User: Which surface does this minibinder cover on its target, the Na+-translocating membrane potential-generating system MpsC domain-containing protein from Bacillales?

Target sequence: MNTIDTHTKEQQFSNLVRSYRKEYVGKGPNSIRVSFKDNWAIAHMTGVLSKVESFYLNDKRNESMLHYTRTEKIKQMYKEIDVNEMESLVGAKFVKLFTDIDLNDDEVISIFVFDKSIE

Starting binder, 88 residues: GIDEALRYLTRRVARFLALARNAEGPQQREMLAVLFDIVTIINKVEDADDGAAVLAKHLPELQALIAKFQPLGAELEEDERRTGRKPR

Modelled complex:
Amino acid sequence: MNTIDTHTKEQQFSNLVRSYRKEYVGKGPNSIRVSFKDNWAIAHMTGVLSKVESFYLNDKRNESMLHYTRTEKIKQMYKEIDVNEMESLVGAKFVKLFTDIDLNDDEVISIFVFDKSIE
Amino acid sequence: GIDEALRYLTRRVARFLALARNAEGPQQREMLAVLFDIVTIINKVEDADDGAAVLAKHLPELQALIAKFQPLGAELEEDERRTGRKPR
Repeated sequence: MNTIDTHTKEQQFSNLVRSYRKEYVGKGPNSIRVSFKDNWAIAHMTGVLSKVESFYLNDKRNESMLHYTRTEKIKQMYKEIDVNEMESLVGAKFVKLFTDIDLNDDEVISIFVFDKSIE
Repeated sequence: GIDEALRYLTRRVARFLALARNAEGPQQREMLAVLFDIVTIINKVEDADDGAAVLAKHLPELQALIAKFQPLGAELEEDERRTGRKPR
């Protein structure tokens, strides 16, 4: 066997992230691509904002609050949900998330940090 | 119908955002946590093949979230009257 190659794990990881976001944010990204590097899973996503969120962005006064819900609240979400399937996939413990959104381009970069190499 | 329910919820969240803009620190974070959860339900309804079924499933949670939102909004408005601060 006995090892699943890294590309297959990256695809499975992207499916998990899409599933978590659909369950806990209500909408998954239109596109997602995941790359592993050392102890990081790096997810690049586009099309993460829903119609209602895009509608609120027409009022620029809402930008900082929407940014908060798509950064700090997302980080909090991953601390609170069950990530055992993610950890089992990569064979490491999840430590923390770095994430930011470009609201104008509807684009997210997320880095999932693990306690050891996942490559 | 479902479209009218979604328009109602969208307007309620827009008003909540307007109130939250004038909150500070922990109070604003609490308001945004409630907002995040309401928007998550709206997203699930909009994404579903049968939005009415999804809304019905989540209605008790949505009602509880709206109930939490109302006291937070009232507290902010009372605080504005007491301090004389204008909303932004």

Reply: It covers a mostly helical surface spanning target K22 to K27 and S50 to I74, where aromatic and aliphatic side chains lie among charged ones. Binder helices 1 and 2 make the contacts. All structures and outcomes here are computed predictions, not experimental measurements.

User: What does the replacement A14V do as a first step?

Reply: Predicted affinity is about the same. In helix 1, binder A14 rests against target Y56, whereas the larger valine meets target F55. Binder T10 also loses its backbone hydrogen bond to target Y56. The starting design remains the current lead.

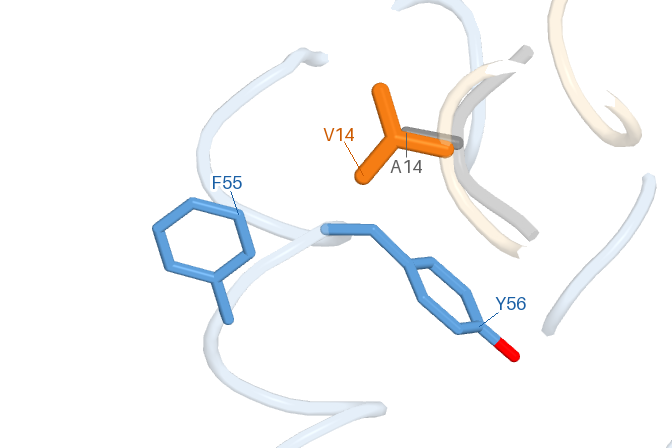
Binder A14V is shown beside target F55 and Y56, with the old side chain gray, the new one orange and target residues blue. The close-ups each come from a single predicted structure, whose polar contacts are dashed; the text goes by what most predictions agree on, which may be fewer bonds.

User: How about T40Y+N43K?

Reply: Predicted binding is far weaker, so the pair is dropped. In helix 2, binder T40 touches target V25, while binder N43 lies against target G26 and hydrogen-bonds to S50 and the V25 backbone. The variant cannot be placed reliably on the target. Crowding or lost hydrogen bonds may be responsible, but neither replacement can be blamed individually.

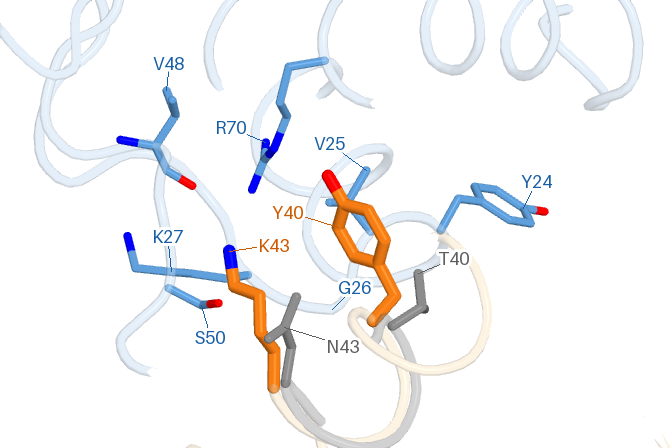
Binder T40Y+N43K is laid onto the earlier design's pose near target V25, G26, S50 and R70.

User: And I42L?

Reply: This step is computed to be favorable, and it becomes the current lead. Both side chains contact target V52 from helix 2, but binder E46 now meets target S50 and K51 and hydrogen-bonds to the K51 backbone. Leucine's different branching may let this part of the helix settle more snugly.

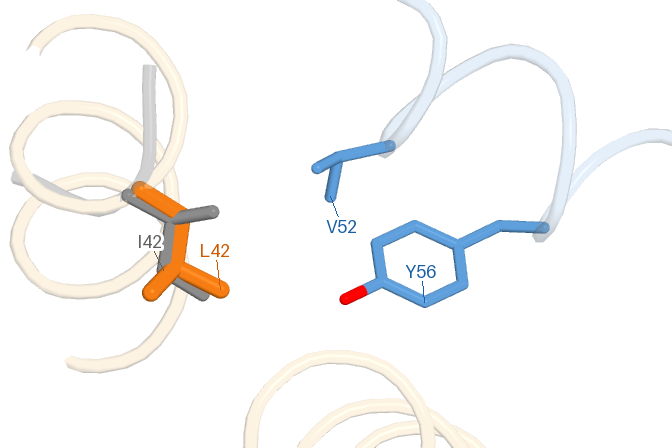
Binder I42L appears with target V52 and Y56.

User: What happens with R21F?

Reply: Predicted affinity is much lower. Binder R21, in helix 1, forms a salt bridge with target D59, hydrogen-bonds to N62 and lies against M65 and the like-charged R61. Phenylalanine keeps the contacts with R61 and M65 but makes neither polar interaction, which probably explains the loss. The arginine stays.

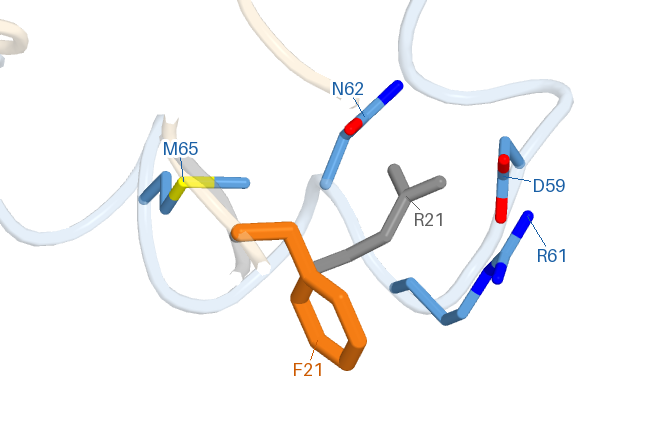
Binder R21F is drawn with target D59, R61, N62 and M65.

User: What about R21E+K44Y?

Reply: The predicted effect is strongly negative, and neither is kept. Binder E21 touches only target R61, and its charge could repel target D59. In helix 2, binder Y44 retains lysine's hydrogen bond to the target E23 backbone and its contact with G26, but no longer packs against E23. Binder F36 gains target V25 and binder N43 gains a hydrogen bond to target E53, evidently without compensating. The two replacements' shares cannot be separated.

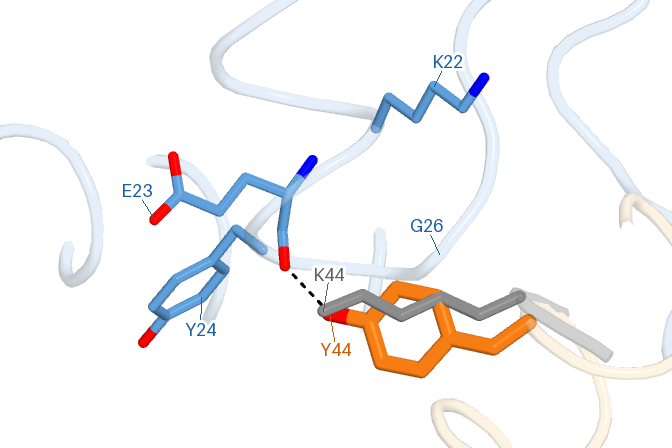
Binder K44Y is shown near target K22, E23, Y24 and G26.

User: How does A5E+L17F fare?

Reply: Predicted binding is stronger, and both join I42L in the current lead. Binder L17, in helix 1, sits against target Y56, N62 and M65. Phenylalanine keeps these and reaches L66 too, while binder R11 picks up target F55. Binder position 5 has no persistent target contact before or after. Better filling of a largely hydrophobic patch is a plausible reason, though this step does not isolate L17F.

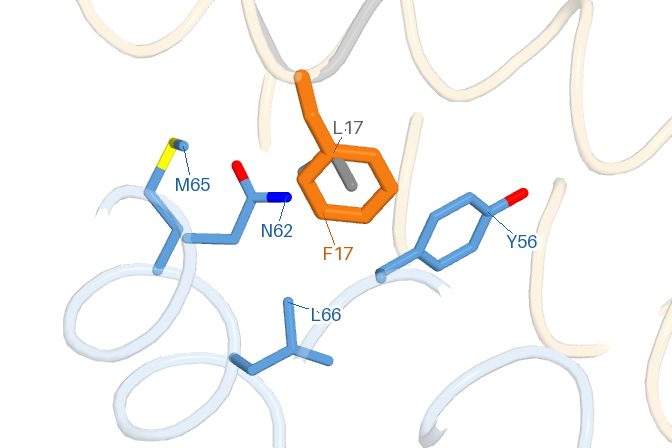
Binder L17F appears among target Y56, N62, M65 and L66.

User: What comes of Y8F+F17Y?

Reply: The predicted effect is neutral, so the current lead stands. Binder Y17 touches target Y56, N62, M65 and L66 just as phenylalanine does, suggesting that either ring fits. Neither residue at binder position 8 engages the target steadily.

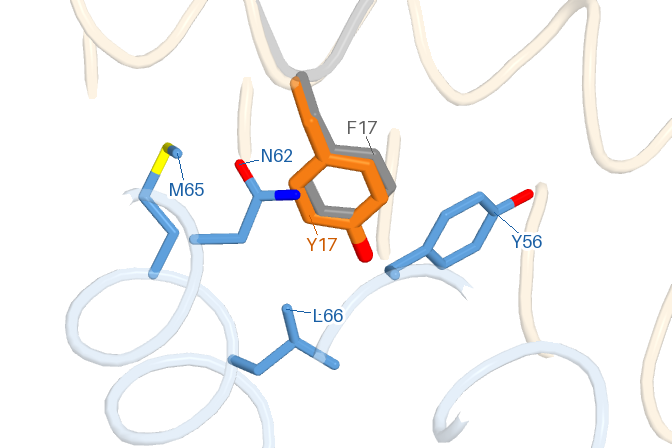
Binder F17Y is drawn with target Y56, N62, M65 and L66.

User: And R21D?

Reply: It is computed to be unfavorable and is set aside. The short aspartate only grazes target R61 and M65, lacking arginine's links to D59 and N62. Binder F36 trades target I74 for Y24 and V25, binder L32 leaves target Y68, and binder K44 stops packing against target E23. Lost reach and reversed charge probably both matter.

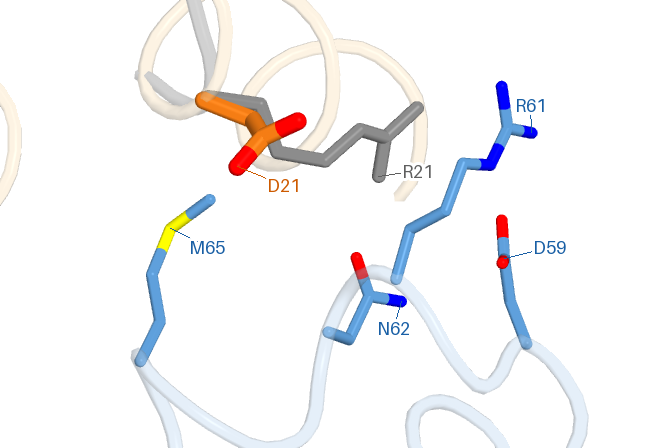
Binder R21D is shown with target D59, R61, N62 and M65.

User: What does N43T do?

Reply: Predicted affinity hardly changes. Threonine gives up asparagine's hydrogen bond to the target V25 backbone, keeps the one to S50, and touches G26, K27 and S50. Binder T40 now bonds to that backbone instead, which may offset the loss. Binder V39 and D47 also gain target Y56 and K27, respectively. The current lead keeps N43.

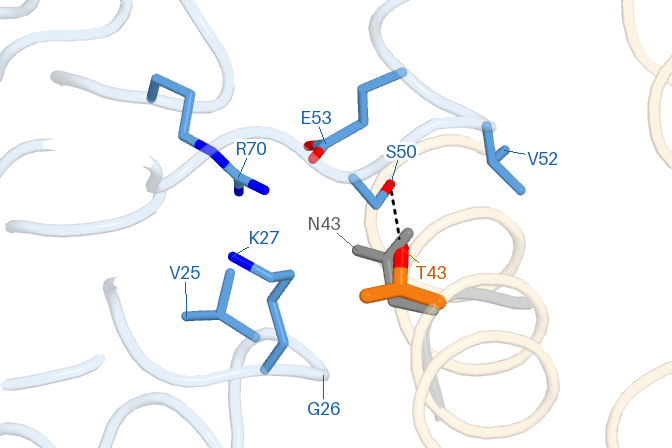
Binder N43T appears near target V25, G26, K27 and S50.

User: How about R29L+L32Y?

Reply: Predicted binding is similar, and the pair is not carried forward. Both helix 2 positions keep their partners: target Y68 for position 29, and target M65 and Y68 for position 32. Binder L35 gains target M65, while binder F36 loses target I74. Binder R21 loses target M65 and its salt bridge to D59, so that bridge alone may not explain arginine's value.

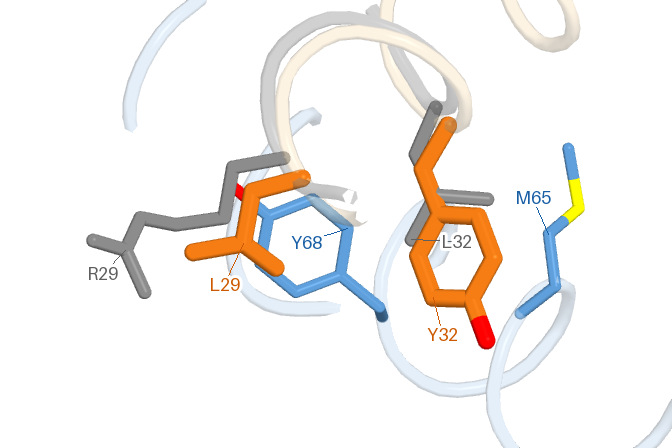
Binder R29L+L32Y is drawn beside target M65 and Y68.

User: What is the effect of T40F?

Reply: It is computed to be neutral, so T40 stays. Threonine touches only target V25, whereas the ring also reaches Y24 and K73. Binder L32 shifts from target Y68 to T69, binder F36 gains target L66, and the binder A33 backbone hydrogen-bonds to target K73. However, binder T10 loses target V52 and binder F17 loses target M65, so gains and losses may cancel.

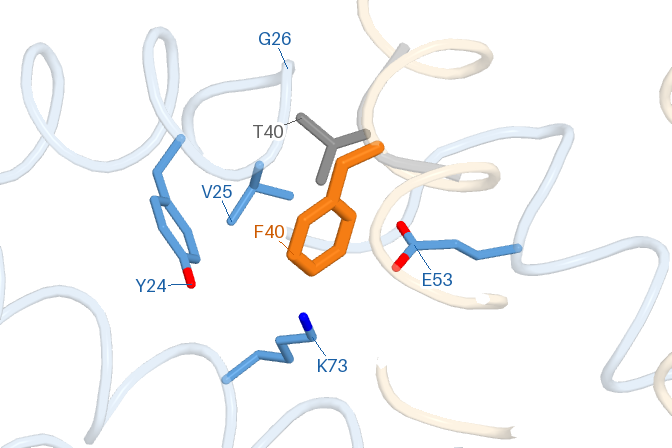
Binder T40F is shown near target Y24, V25 and K73.

User: And V13A+A74E?

Reply: Predicted affinity stays level, and the current lead is unchanged. Binder V13, in helix 1, rests on target Y56, which alanine merely brushes. Binder position 74, in helix 3, has no stable target contact either way. The valine contact seems dispensable, at least in this pairing.

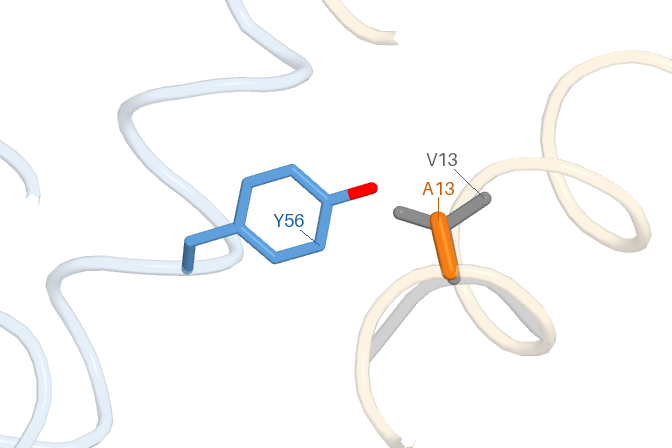
Binder V13A appears beside target Y56.

User: What about R21H?

Reply: Predicted binding is weaker, so R21 is retained. Histidine preserves the hydrogen bond to target N62 and the contacts with R61 and M65, but not the salt bridge to D59. Together with the other replacements here, this suggests that the site suits arginine's combination of length, positive charge and hydrogen bonding.

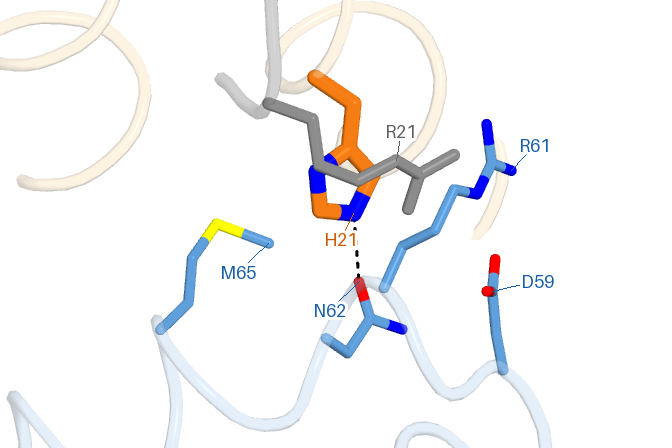
Binder R21H is drawn among target D59, R61, N62 and M65.

User: How does T40V compare?

Reply: There is little change in predicted affinity, and it is not adopted. Valine swaps threonine's hydroxyl for a methyl group, keeping target V25 and adding Y24. The hydroxyl therefore appears unnecessary here.

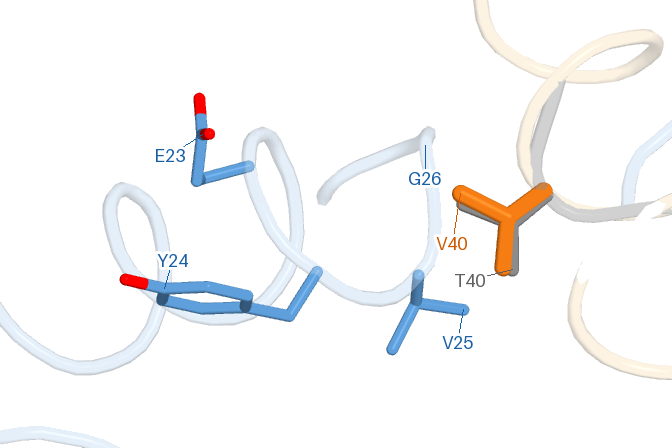
Binder T40V is shown with target E23, Y24, V25 and G26.

User: What happens with A20S?

Reply: This step is computed to be neutral, leaving A20 in place. Both small side chains only skim target M65 from helix 1, so the added hydroxyl probably has little to act on.

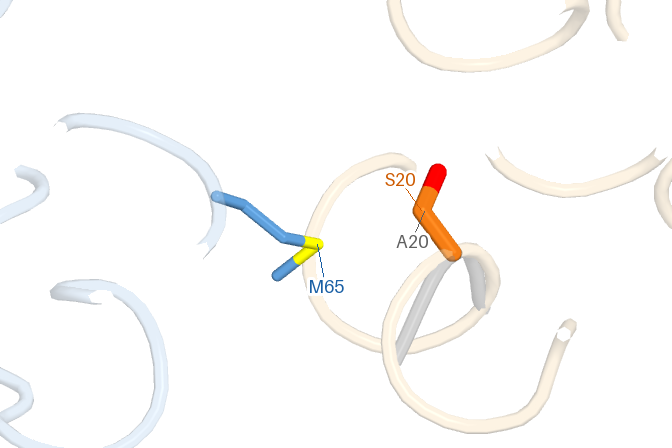
Binder A20S appears near target M65.

User: And E80M?

Reply: Predicted affinity is higher, and the replacement enters the current lead. Neither glutamate nor methionine at this helix 3 position contacts the target consistently. Elsewhere, binder Q28 gains target M65 and binder F17 loses target N62. These contacts do not clearly explain the result.

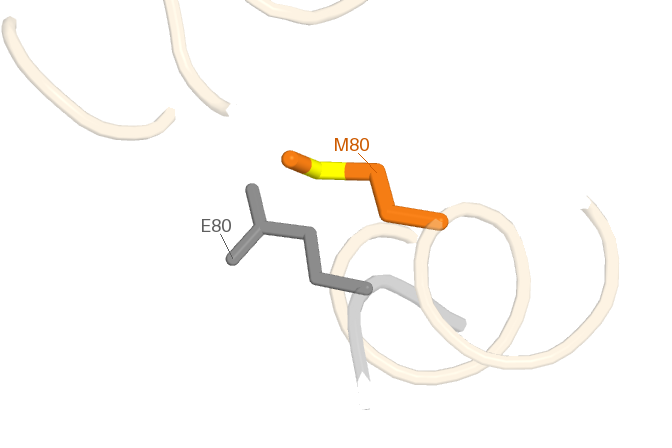
Binder E80M is shown with no target residue close enough to be drawn.

User: Which design ranks best overall?

Reply: The one carrying A5E+L17F+I42L+E80M. Its predicted binding is far stronger than the starting design's, and its interface is modelled with confidence.

Final sequence: GIDEELRYLTRRVARFFALARNAEGPQQREMLAVLFDIVTILNKVEDADDGAAVLAKHLPELQALIAKFQPLGAELEEDMRRTGRKPR

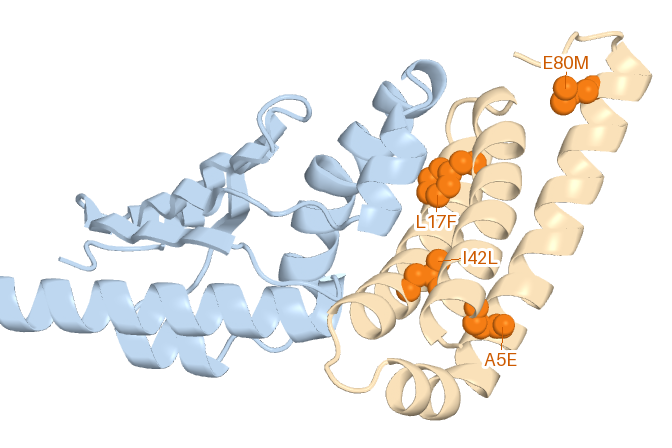
The whole final complex has the target in pale blue and the binder in pale orange, with side chains that differ from the start as orange spheres.

User: What does this target want from a binder?

Reply: On binder helix 1, the predictions favor arginine at 21, reaching target D59 and N62. They also favor a design with an aromatic ring at 17 against target Y56, M65 and L66, although that gain comes jointly with A5E. Binder T10 adds contacts with target V52, F55 and Y56.

On helix 2, they favor leucine over isoleucine at 42, against target V52. Hydrophobic binder L32 and F36 cover the target stretch from M65 to I74. Hydrogen bonds come from binder K44, E46 and a compact polar residue at 43, either asparagine or threonine. Binder position 40 accepts threonine, valine or phenylalanine, with no predicted reward for extra contacts. Away from the interface, methionine at 80 is favored for unclear reasons.

The predictions argue against phenylalanine, histidine or aspartate at binder position 21, and against the pairs R21E+K44Y and T40Y+N43K.